# Side chains at the interface of a minibinder and a carboxymuconolactone decarboxylase-like protein

The surface covered by the binder is a patch of helices and loops, rich in aromatic residues and methionines, on a carboxymuconolactone decarboxylase-like domain-containing protein. A 71-residue minibinder meets it mainly through two helices. All structures and outcomes here are computed predictions, with no affinity measurements behind them.

Target sequence: MQTRMNYYQVHPTVYKQMMQLETFIKEQGLDPVLYELIKIRASQINGCAFCLDMHTRDLRKMGESEERIALLSVWRETPYYTEAEKAVLHLTEVVTQVAQHGVPQDVYDRVLQYFSEKEYMDIIMAINIINSWNRIAISTGMFPGCKG

Starting binder: GAERRDERAREVARENFERVLELMDELQAALEASGADRNEANYHLMESAHHGDPERVRRLIEEYRERARRR

Computed backbone of the complex, before any changes:
Amino acid sequence: MQTRMNYYQVHPTVYKQMMQLETFIKEQGLDPVLYELIKIRASQINGCAFCLDMHTRDLRKMGESEERIALLSVWRETPYYTEAEKAVLHLTEVVTQVAQHGVPQDVYDRVLQYFSEKEYMDIIMAINIINSWNRIAISTGMFPGCKG
Amino acid sequence: GAERRDERAREVARENFERVLELMDELQAALEASGADRNEANYHLMESAHHGDPERVRRLIEEYRERARRR
């Protein structure tokens, strides 16, 4: 497998803008575990192996159980996530696939049972950021283990 | 309390990303000087941008500078 270009060398400002978005979301105080769950779920849906490998490793380093890591793709069928986490995972799925059905009102309403309107917007931005990373990584041909 | 710890954690995260921003050109230069191929260089640069971990980036710079000296 081969990456497509010297991506940072070609356009370092893209990386710098993405790092500013990471700084922004970290400043909002989003729960770090929740952020990793969002990132992994979006990466599963988009098929971004590079991002999925990275964020799965990150979540494991945070001390999360193998059940919560391994079963995330089928979270609906498990007792391993809180109702607040399930609401966000559902939102992550619909926003990642937003062209299919938009964001249904009941999905929006469920998130607001656990999060403020400001926090909802923070979660939307977290989803956008990982989707952007997924698109960058996939479109440049990044893959797990490309470091040799 | 917890609010104060959360605010400090957010400040540290911002400072860490700012440090990595300052190091990214140095990391690119070390990768080039070492003869690292495109796949290896792209991996480290994209991972560094994702994580915002300046200690890891400094270790990478040192590692690749050492490789360059061995050539």
């Amino acid at each position: 497998m081969q990456t497509r270009m010297n991506y940072y060398q070609v356009h370092p400002t893209v990386y710098k803008q993405m790092m500013q978005l990471e700084t922004f979301i970290k400043e909002q105080g989003l729960d770090p575990v929740l952020y990793e769950l969002i990132k992994i779920r979006a990466s599963q849906i988009n098929g971004c192996a590079f991002c999925l490998d990275m964020h799965t490793r990150d979540l494991r380093k945070m001390g999360e159980s193998e059940e919560r890591i391994a079963l995330l793709s089928v979270w609906r069928e498990t007792p391993y996530y809180t109702e607040a986490e399930k609401a966000v995972l559902h939102l992550t799925e619909v926003v990642t696939q937003v062209a299919q059905h938009g964001v249904p009102q009941d999905v929006y309403d469920r998130v607001l049972q656990y999060f403020s309107e400001k926090e909802y917007m923070d979660i939307i931005m977290a989803i956008n950021i990982i989707n952007s990373w997924n698109r960058i990584a996939i479109s440049t041909g990044m893959f797990p283990g490309c470091k040799g | 309390g917890a609010e104060r710890r959360d605010e400090r954690a957010r400040e540290v995260a911002r400072e860490n990303f700012e440090r990595v921003l300052e190091l990214m050109d140095e990391l690119q230069a070390a990768l080039e000087a070492s003869g690292a191929d495109r796949n290896e260089a792209n991996y480290h640069l994209m991972e560094s941008a994702h994580h915002g971990d300046p200690e890891r980036v400094r270790r990478l710079i040192e590692e690749y500078r050492e490789r360059a000296r061995r050539r």

Every replacement is in the binder. Each mutant is built from, and compared with, the best design so far.

## 1. Position 52

Q: What does p.Gly52Gln do in the loop after helix 2?

A: The mutant ranks better and is carried forward. Glycine has no steady contact, whereas glutamine lies against target Met19 and hydrogen-bonds to its backbone and to target Thr23. Its long, polar side chain probably anchors a previously unused position.

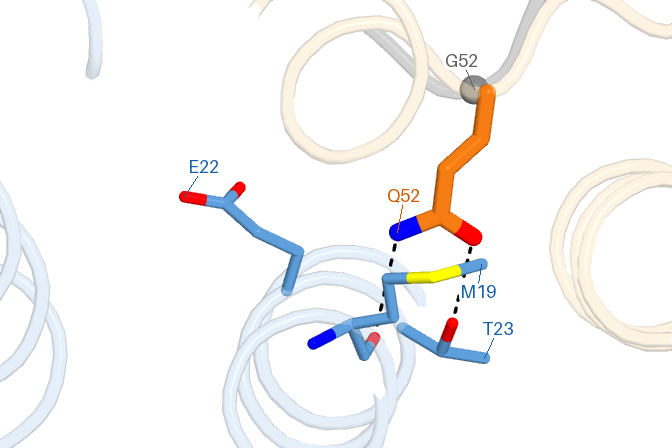
p.Gly52Gln beside target Met19, Glu22 and Thr23, with the old side chain gray, the new one orange and target residues blue. Only one of the repeated predictions is pictured each time, with dashes for its possible hydrogen bonds; only those that persist from model to model count as bonds in the text.

## 2. Position 47

Q: How does p.Glu47Tyr fare in helix 2?

A: Predicted binding is weaker, so glutamate stays. Both side chains rest against target Met54, and the ring finds no additional partner. The contacts do not explain the decline.

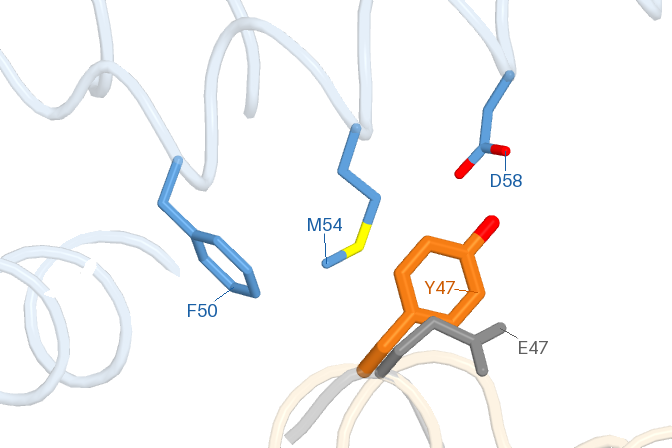
p.Glu47Tyr with target Phe50, Met54 and Asp58.

## 3. Positions 17, 25 and 42

Q: What follows from combining p.Phe17Asp, p.Asp25Tyr and p.Asn42His?

A: This mutant ranks far worse and is dropped. It cannot be placed reliably on the target, so its contacts are unknown. Beforehand, binder Phe17 covers target Met19, Gln20 and Thr23, binder Asp25 hydrogen-bonds to target Tyr8, and binder Asn42 bonds to target Thr3 and the backbone of Met5 and Tyr7. No single replacement can be blamed.

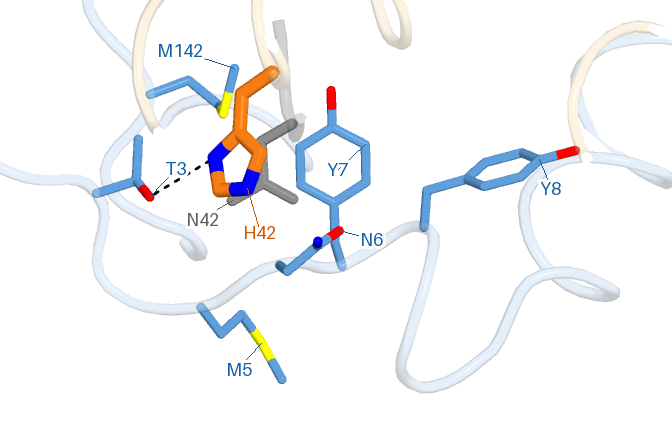
p.Asn42His with target Thr3, Met5, Asn6, Tyr7, Tyr8 and Met142.

## 4. Position 49

Q: What is the effect of p.Ala49Glu in helix 2?

A: It is predicted to impair binding severely, and alanine stays. Glutamate keeps alanine's contacts with target Tyr15 and Met19 and adds a hydrogen bond to target Tyr7. That bond probably cannot repay the cost of fitting a larger, charged group among these largely nonpolar neighbours.

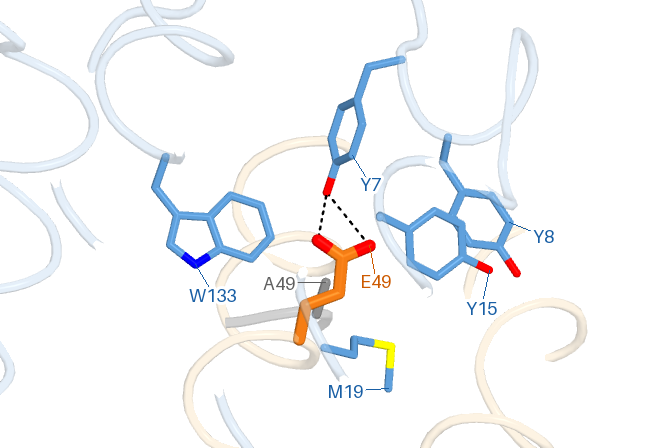
p.Ala49Glu among target Tyr7, Tyr15, Met19 and Trp133.

## 5. Positions 13 and 45

Q: How do p.Ala13Ile and p.Leu45Phe perform together?

A: Predicted binding is stronger, and both are carried forward. In helix 1, alanine reaches only target Lys26, while isoleucine also meets Thr23 and Glu27. In helix 2, leucine touches target Tyr8, while phenylalanine nestles among Tyr7, Tyr8 and Tyr15. Both plausibly bury more surface, though this mutant cannot divide the credit.

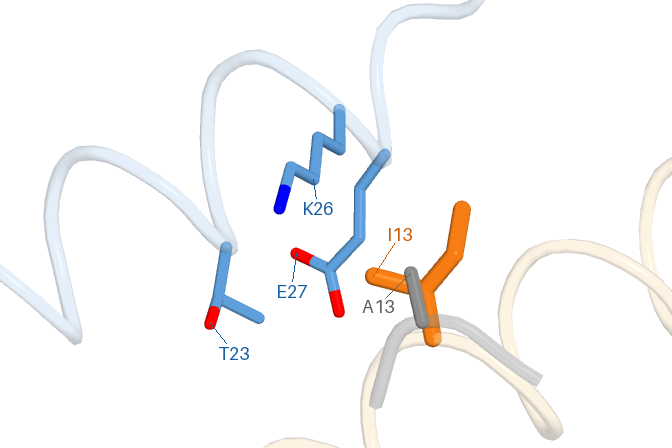
p.Ala13Ile beside target Thr23, Lys26 and Glu27.

## 6. Positions 17 and 28

Q: Where do p.Phe17Met and p.Gln28Val, both in helix 1, leave the design?

A: It ranks worse, and neither is kept. Methionine retains the contacts with target Met19, Gln20 and Thr23, and valine still touches target Tyr8. Elsewhere, binder Asp25 loses its bond to that tyrosine, but other bonds form, leaving no clear explanation.

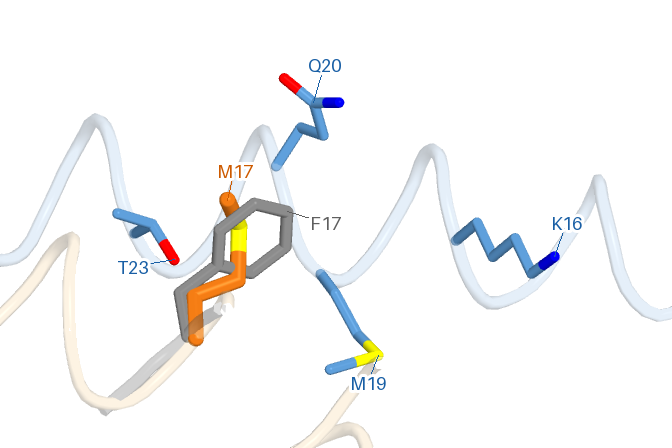
p.Phe17Met with target Lys16, Met19, Gln20 and Thr23.

## 7. Positions 24, 38 and 43

Q: What happens with p.Met24Phe, p.Arg38Tyr and p.Tyr43Phe?

A: The combination is predicted to impair binding and is set aside. Both new phenylalanines keep their predecessors' partners. Binder Tyr38 still lies along target Met5 and Asn6 but lacks arginine's hydrogen bond to the backbone of target Thr3. That loss may contribute, as may binder His51 losing contact with target Lys26 and Met54.

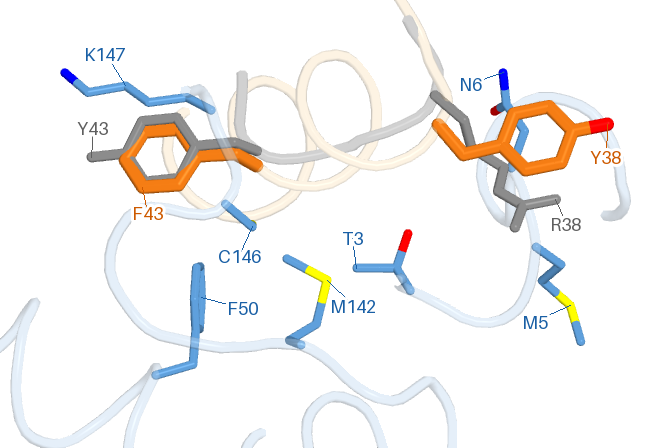
p.Tyr43Phe and p.Arg38Tyr with target Thr3, Met5, Asn6, Phe50, Cys146 and Lys147.

## 8. Positions 21 and 40

Q: How does the design respond to p.Leu21Gly with p.Glu40Ser?

A: Predicted binding is much weaker, so both are discarded. Leucine in helix 1 leans on target Lys16 and Met19, whereas glycine only grazes Met19. Serine exchanges glutamate's contact with target Lys147 for a bond to the backbone of Cys146. Lost nonpolar packing and glycine's tendency to loosen helices are plausible causes, though neither replacement is tested alone.

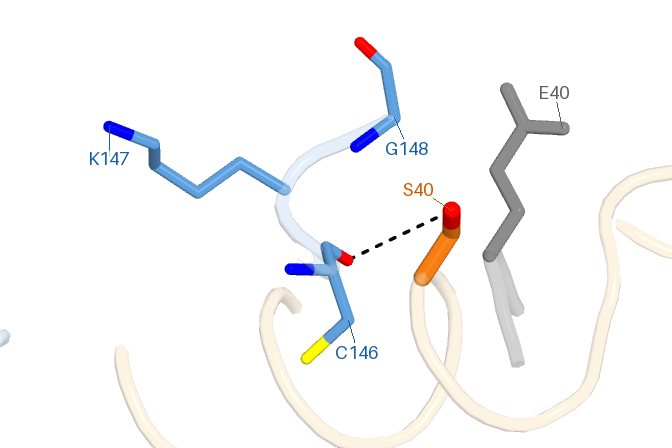
p.Glu40Ser near target Cys146, Lys147 and Gly148.

## 9. Positions 42 and 47

Q: What comes of p.Asn42Gln and p.Glu47Lys in helix 2?

A: The mutant ranks worse and is not kept. Glutamine preserves asparagine's hydrogen bonds to target Thr3, Met5 and Tyr7. Lysine gives up glutamate's contact with target Met54 and brings a positive charge near target Lys61. Repulsion may contribute, although the longer side chain at 42 could also matter.

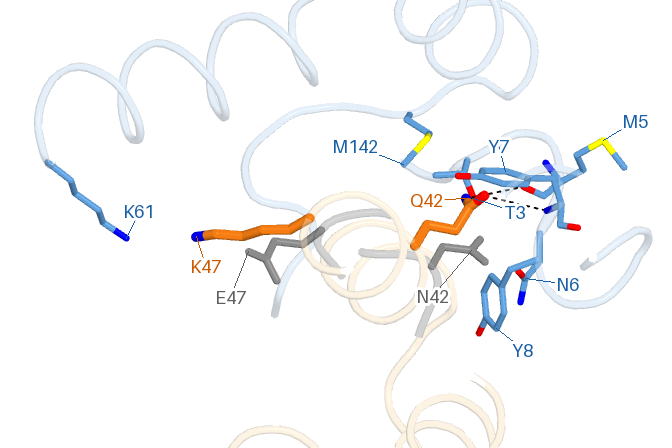
p.Asn42Gln and p.Glu47Lys with target Thr3, Met5, Tyr7 and Lys61.

## 10. Positions 24, 49 and 52

Q: What is the result of p.Met24Phe, p.Ala49Gly and p.Gln52Arg?

A: It ranks far worse, and all three are dropped. The model gives no dependable binding arrangement. All three original residues touch target Met19, so disturbing that shared contact area may be the problem, but the individual effects are unknown.

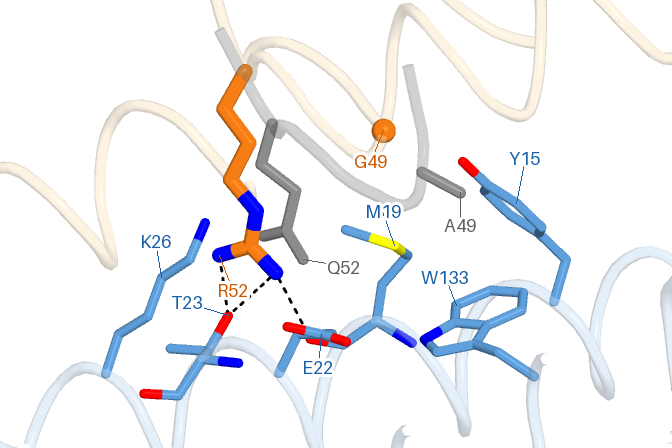
p.Gln52Arg and p.Ala49Gly with target Tyr15, Met19, Thr23 and Trp133.

## 11. Positions 10, 32 and 39

Q: How do p.Arg10Lys, p.Glu32Asp and p.Asn39Thr affect the design?

A: Together they are predicted to impair binding, and none is kept. The shorter binder Lys10 hardly reaches target Glu27, and binder Asp32 loses glutamate's hydrogen bond to target Gln9. Threonine keeps asparagine's bonds to target Thr3 but not the one to the backbone of Met1. Several small losses may add up.

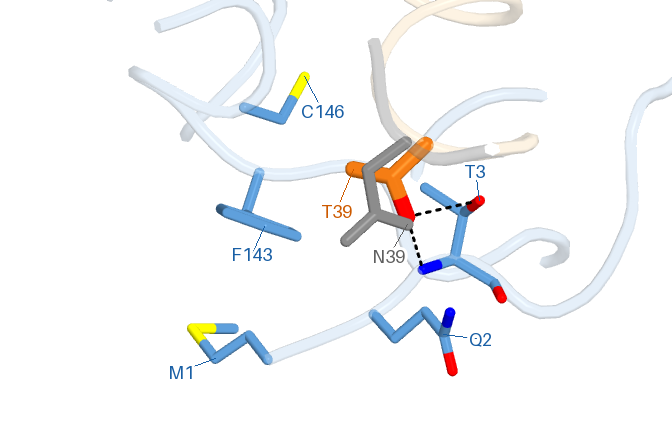
p.Asn39Thr with target Met1, Gln2, Thr3, Phe143 and Cys146.

## 12. Positions 14 and 42

Q: What does pairing p.Arg14Asn with p.Asn42His do?

A: Predicted binding falls sharply, and the pair is discarded. At 14, a salt bridge to target Glu27 becomes a hydrogen bond from an uncharged side chain. At 42, histidine touches more residues and bonds to target Thr140, but loses the bonds to target Thr3 and the Tyr7 backbone. The ring may suit this loop poorly, though the lost salt bridge could matter as much.

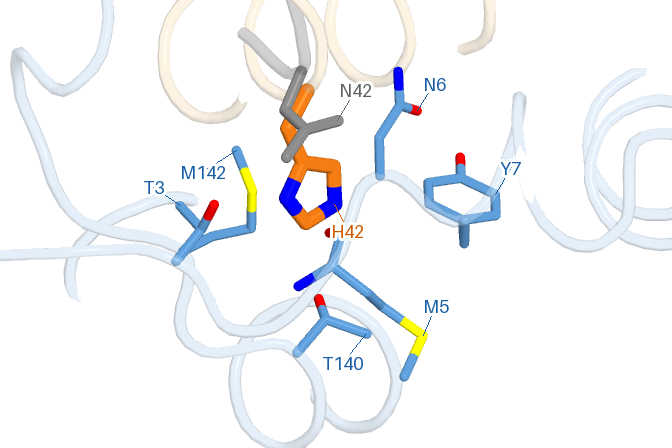
p.Asn42His with target Thr3, Met5, Tyr7, Thr140 and Met142.

## 13. Positions 39, 40 and 52

Q: How does a mutant with p.Asn39Lys, p.Glu40Lys and p.Gln52Asn compare?

A: It ranks far worse and is set aside. Binder Lys39 loses asparagine's bonds to target Met1 and Thr3, retaining only contact with Phe143. Binder Lys40, like the glutamate, touches target Lys147, but now with the same charge. Binder Asn52 meets target Lys26 instead of bonding to Met19 and Thr23. Losing polar anchors at both ends of helix 2 is a likely explanation.

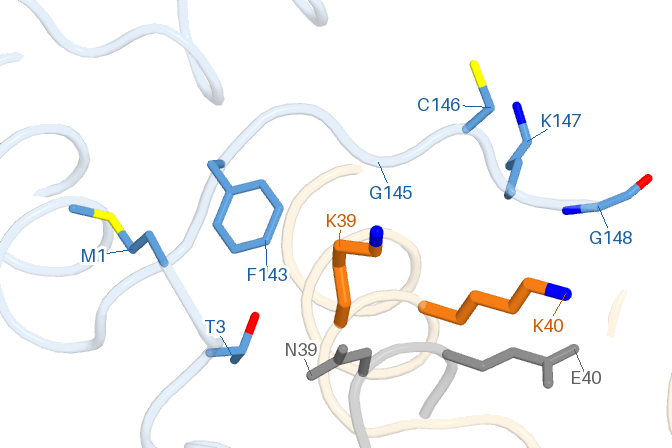
p.Asn39Lys and p.Glu40Lys with target Met1, Thr3, Phe143, Cys146 and Lys147.

## 14. Positions 14, 17 and 44

Q: What follows from p.Arg14Met, p.Phe17Trp and p.His44Tyr?

A: Predicted binding is much weaker, and none is retained. Tryptophan adds target Lys16 to phenylalanine's partners, and tyrosine sits more firmly against target Lys147 than histidine does. Methionine, however, forfeits the salt bridge to target Glu27. Mutant 12 loses it too, suggesting that it matters, although neither mutant isolates it.

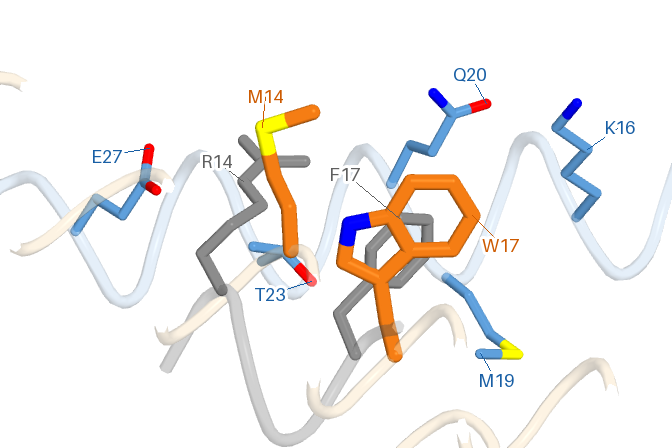
p.Phe17Trp and p.Arg14Met with target Lys16, Met19, Gln20, Thr23 and Glu27.

## 15. Position 17

Q: What does p.Phe17Gly do on its own?

A: The ranking is essentially unchanged, and phenylalanine stays. The ring covers target Met19, Gln20 and Thr23, while glycine only brushes Met19 and Thr23. New backbone bonds from binder Met46 and Ala49 to target Tyr7 and Tyr15, respectively, may compensate, or the ring may simply contribute little.

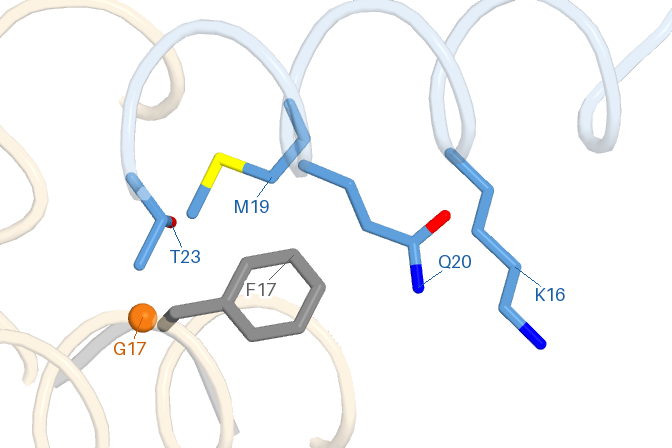
p.Phe17Gly with target Lys16, Met19, Gln20 and Thr23.

## 16. Positions 3, 25 and 32

Q: How do p.Glu3Arg, p.Asp25Pro and p.Glu32Gln fare in helix 1?

A: They are predicted to improve binding, and all three are carried forward. Position 3 has no steady contact before or after, while binder Pro25 and Gln32 lose hydrogen bonds to target Tyr8 and Gln9, respectively. These contacts do not explain the gain. Removing three negative charges may help, or proline may shift the helix: binder Gln28, Arg38 and Asn39 gain bonds to target Asn6, Arg4 and Phe143, respectively.

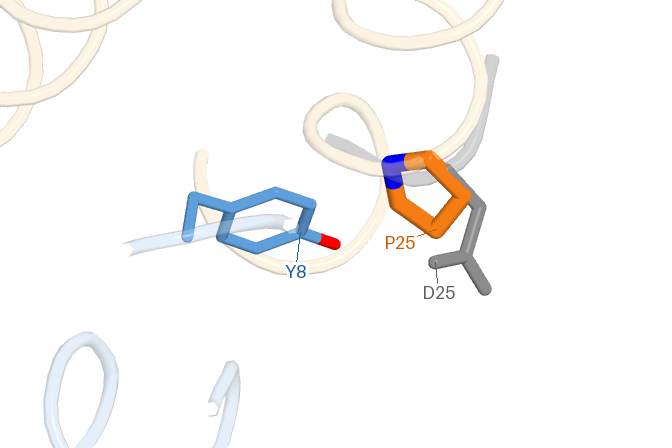
p.Asp25Pro beside target Tyr8.

## 17. Positions 21, 40 and 52

Q: What happens when p.Leu21Arg, p.Glu40Asp and p.Gln52His are combined?

A: The mutant ranks far worse and is dropped. Its placement is too uncertain to read contacts from. Binder Glu40 only skims target Cys146, whereas binder Leu21 and Gln52 both press against target Met19. Putting a charge at 21 or disrupting the bonds from 52 therefore seems the likelier cause.

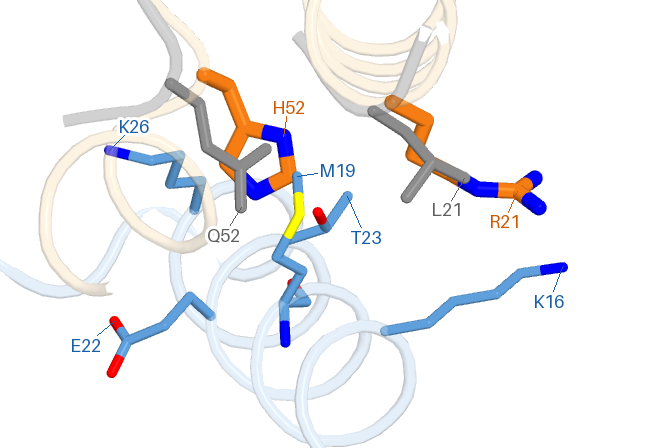
p.Gln52His and p.Leu21Arg, laid onto the earlier design's pose, with target Lys16, Met19, Thr23 and Lys26.

## 18. Position 45

Q: What is the effect of p.Phe45Leu, which restores the starting residue?

A: Predicted binding is weaker, so phenylalanine stays. Leucine touches only target Tyr8, losing the contacts with Tyr7 and Tyr15 and a backbone bond to Tyr15. This single replacement supports the idea that an aromatic ring fills the tyrosine cluster better.

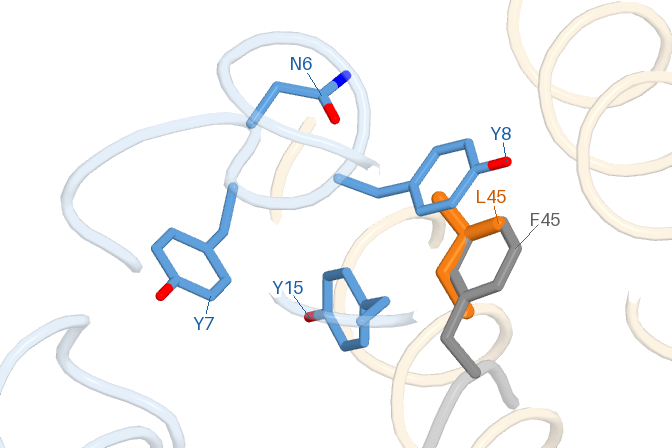
p.Phe45Leu with target Asn6, Tyr7, Tyr8 and Tyr15.

## What the target wants

The best design overall is mutant 16, carrying p.Glu3Arg, p.Ala13Ile, p.Asp25Pro, p.Glu32Gln, p.Leu45Phe and p.Gly52Gln. It ranks far better than the start, and its interface is predicted with confidence.

Final binder: GARRRDERAREVIRENFERVLELMPELQAALQASGADRNEANYHFMESAHHQDPERVRRLIEEYRERARRR

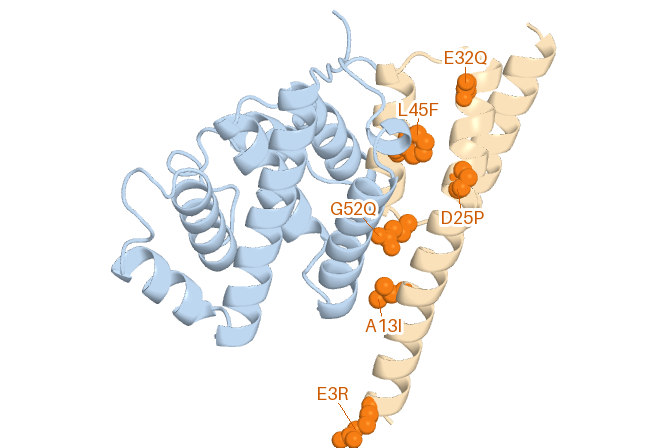
The final complex, with the target pale blue, the binder pale orange and side chains that differ from the start as orange spheres.

Single replacements give the clearest guidance. The predictions favor an aromatic ring at binder position 45 among target Tyr7, Tyr8 and Tyr15, a small uncharged residue at 49, and glutamine at 52 bonding to target Met19 and Thr23. Glutamate is preferred to tyrosine at 47, while the ring at 17 appears dispensable.

Less certainly, because the evidence comes from combinations, they favor binder Arg14 opposite target Glu27, nonpolar Leu21 against target Met19, and hydrogen-bonding Arg38, Asn39 and Asn42 along the target's loops. Binder Met46 and His50 also sit deep in the modelled interface but are never varied.

The predictions argue against a large, charged side chain at 49 and, tentatively, against histidine at 42 or lysines at 40 and 47, near the target's own lysines.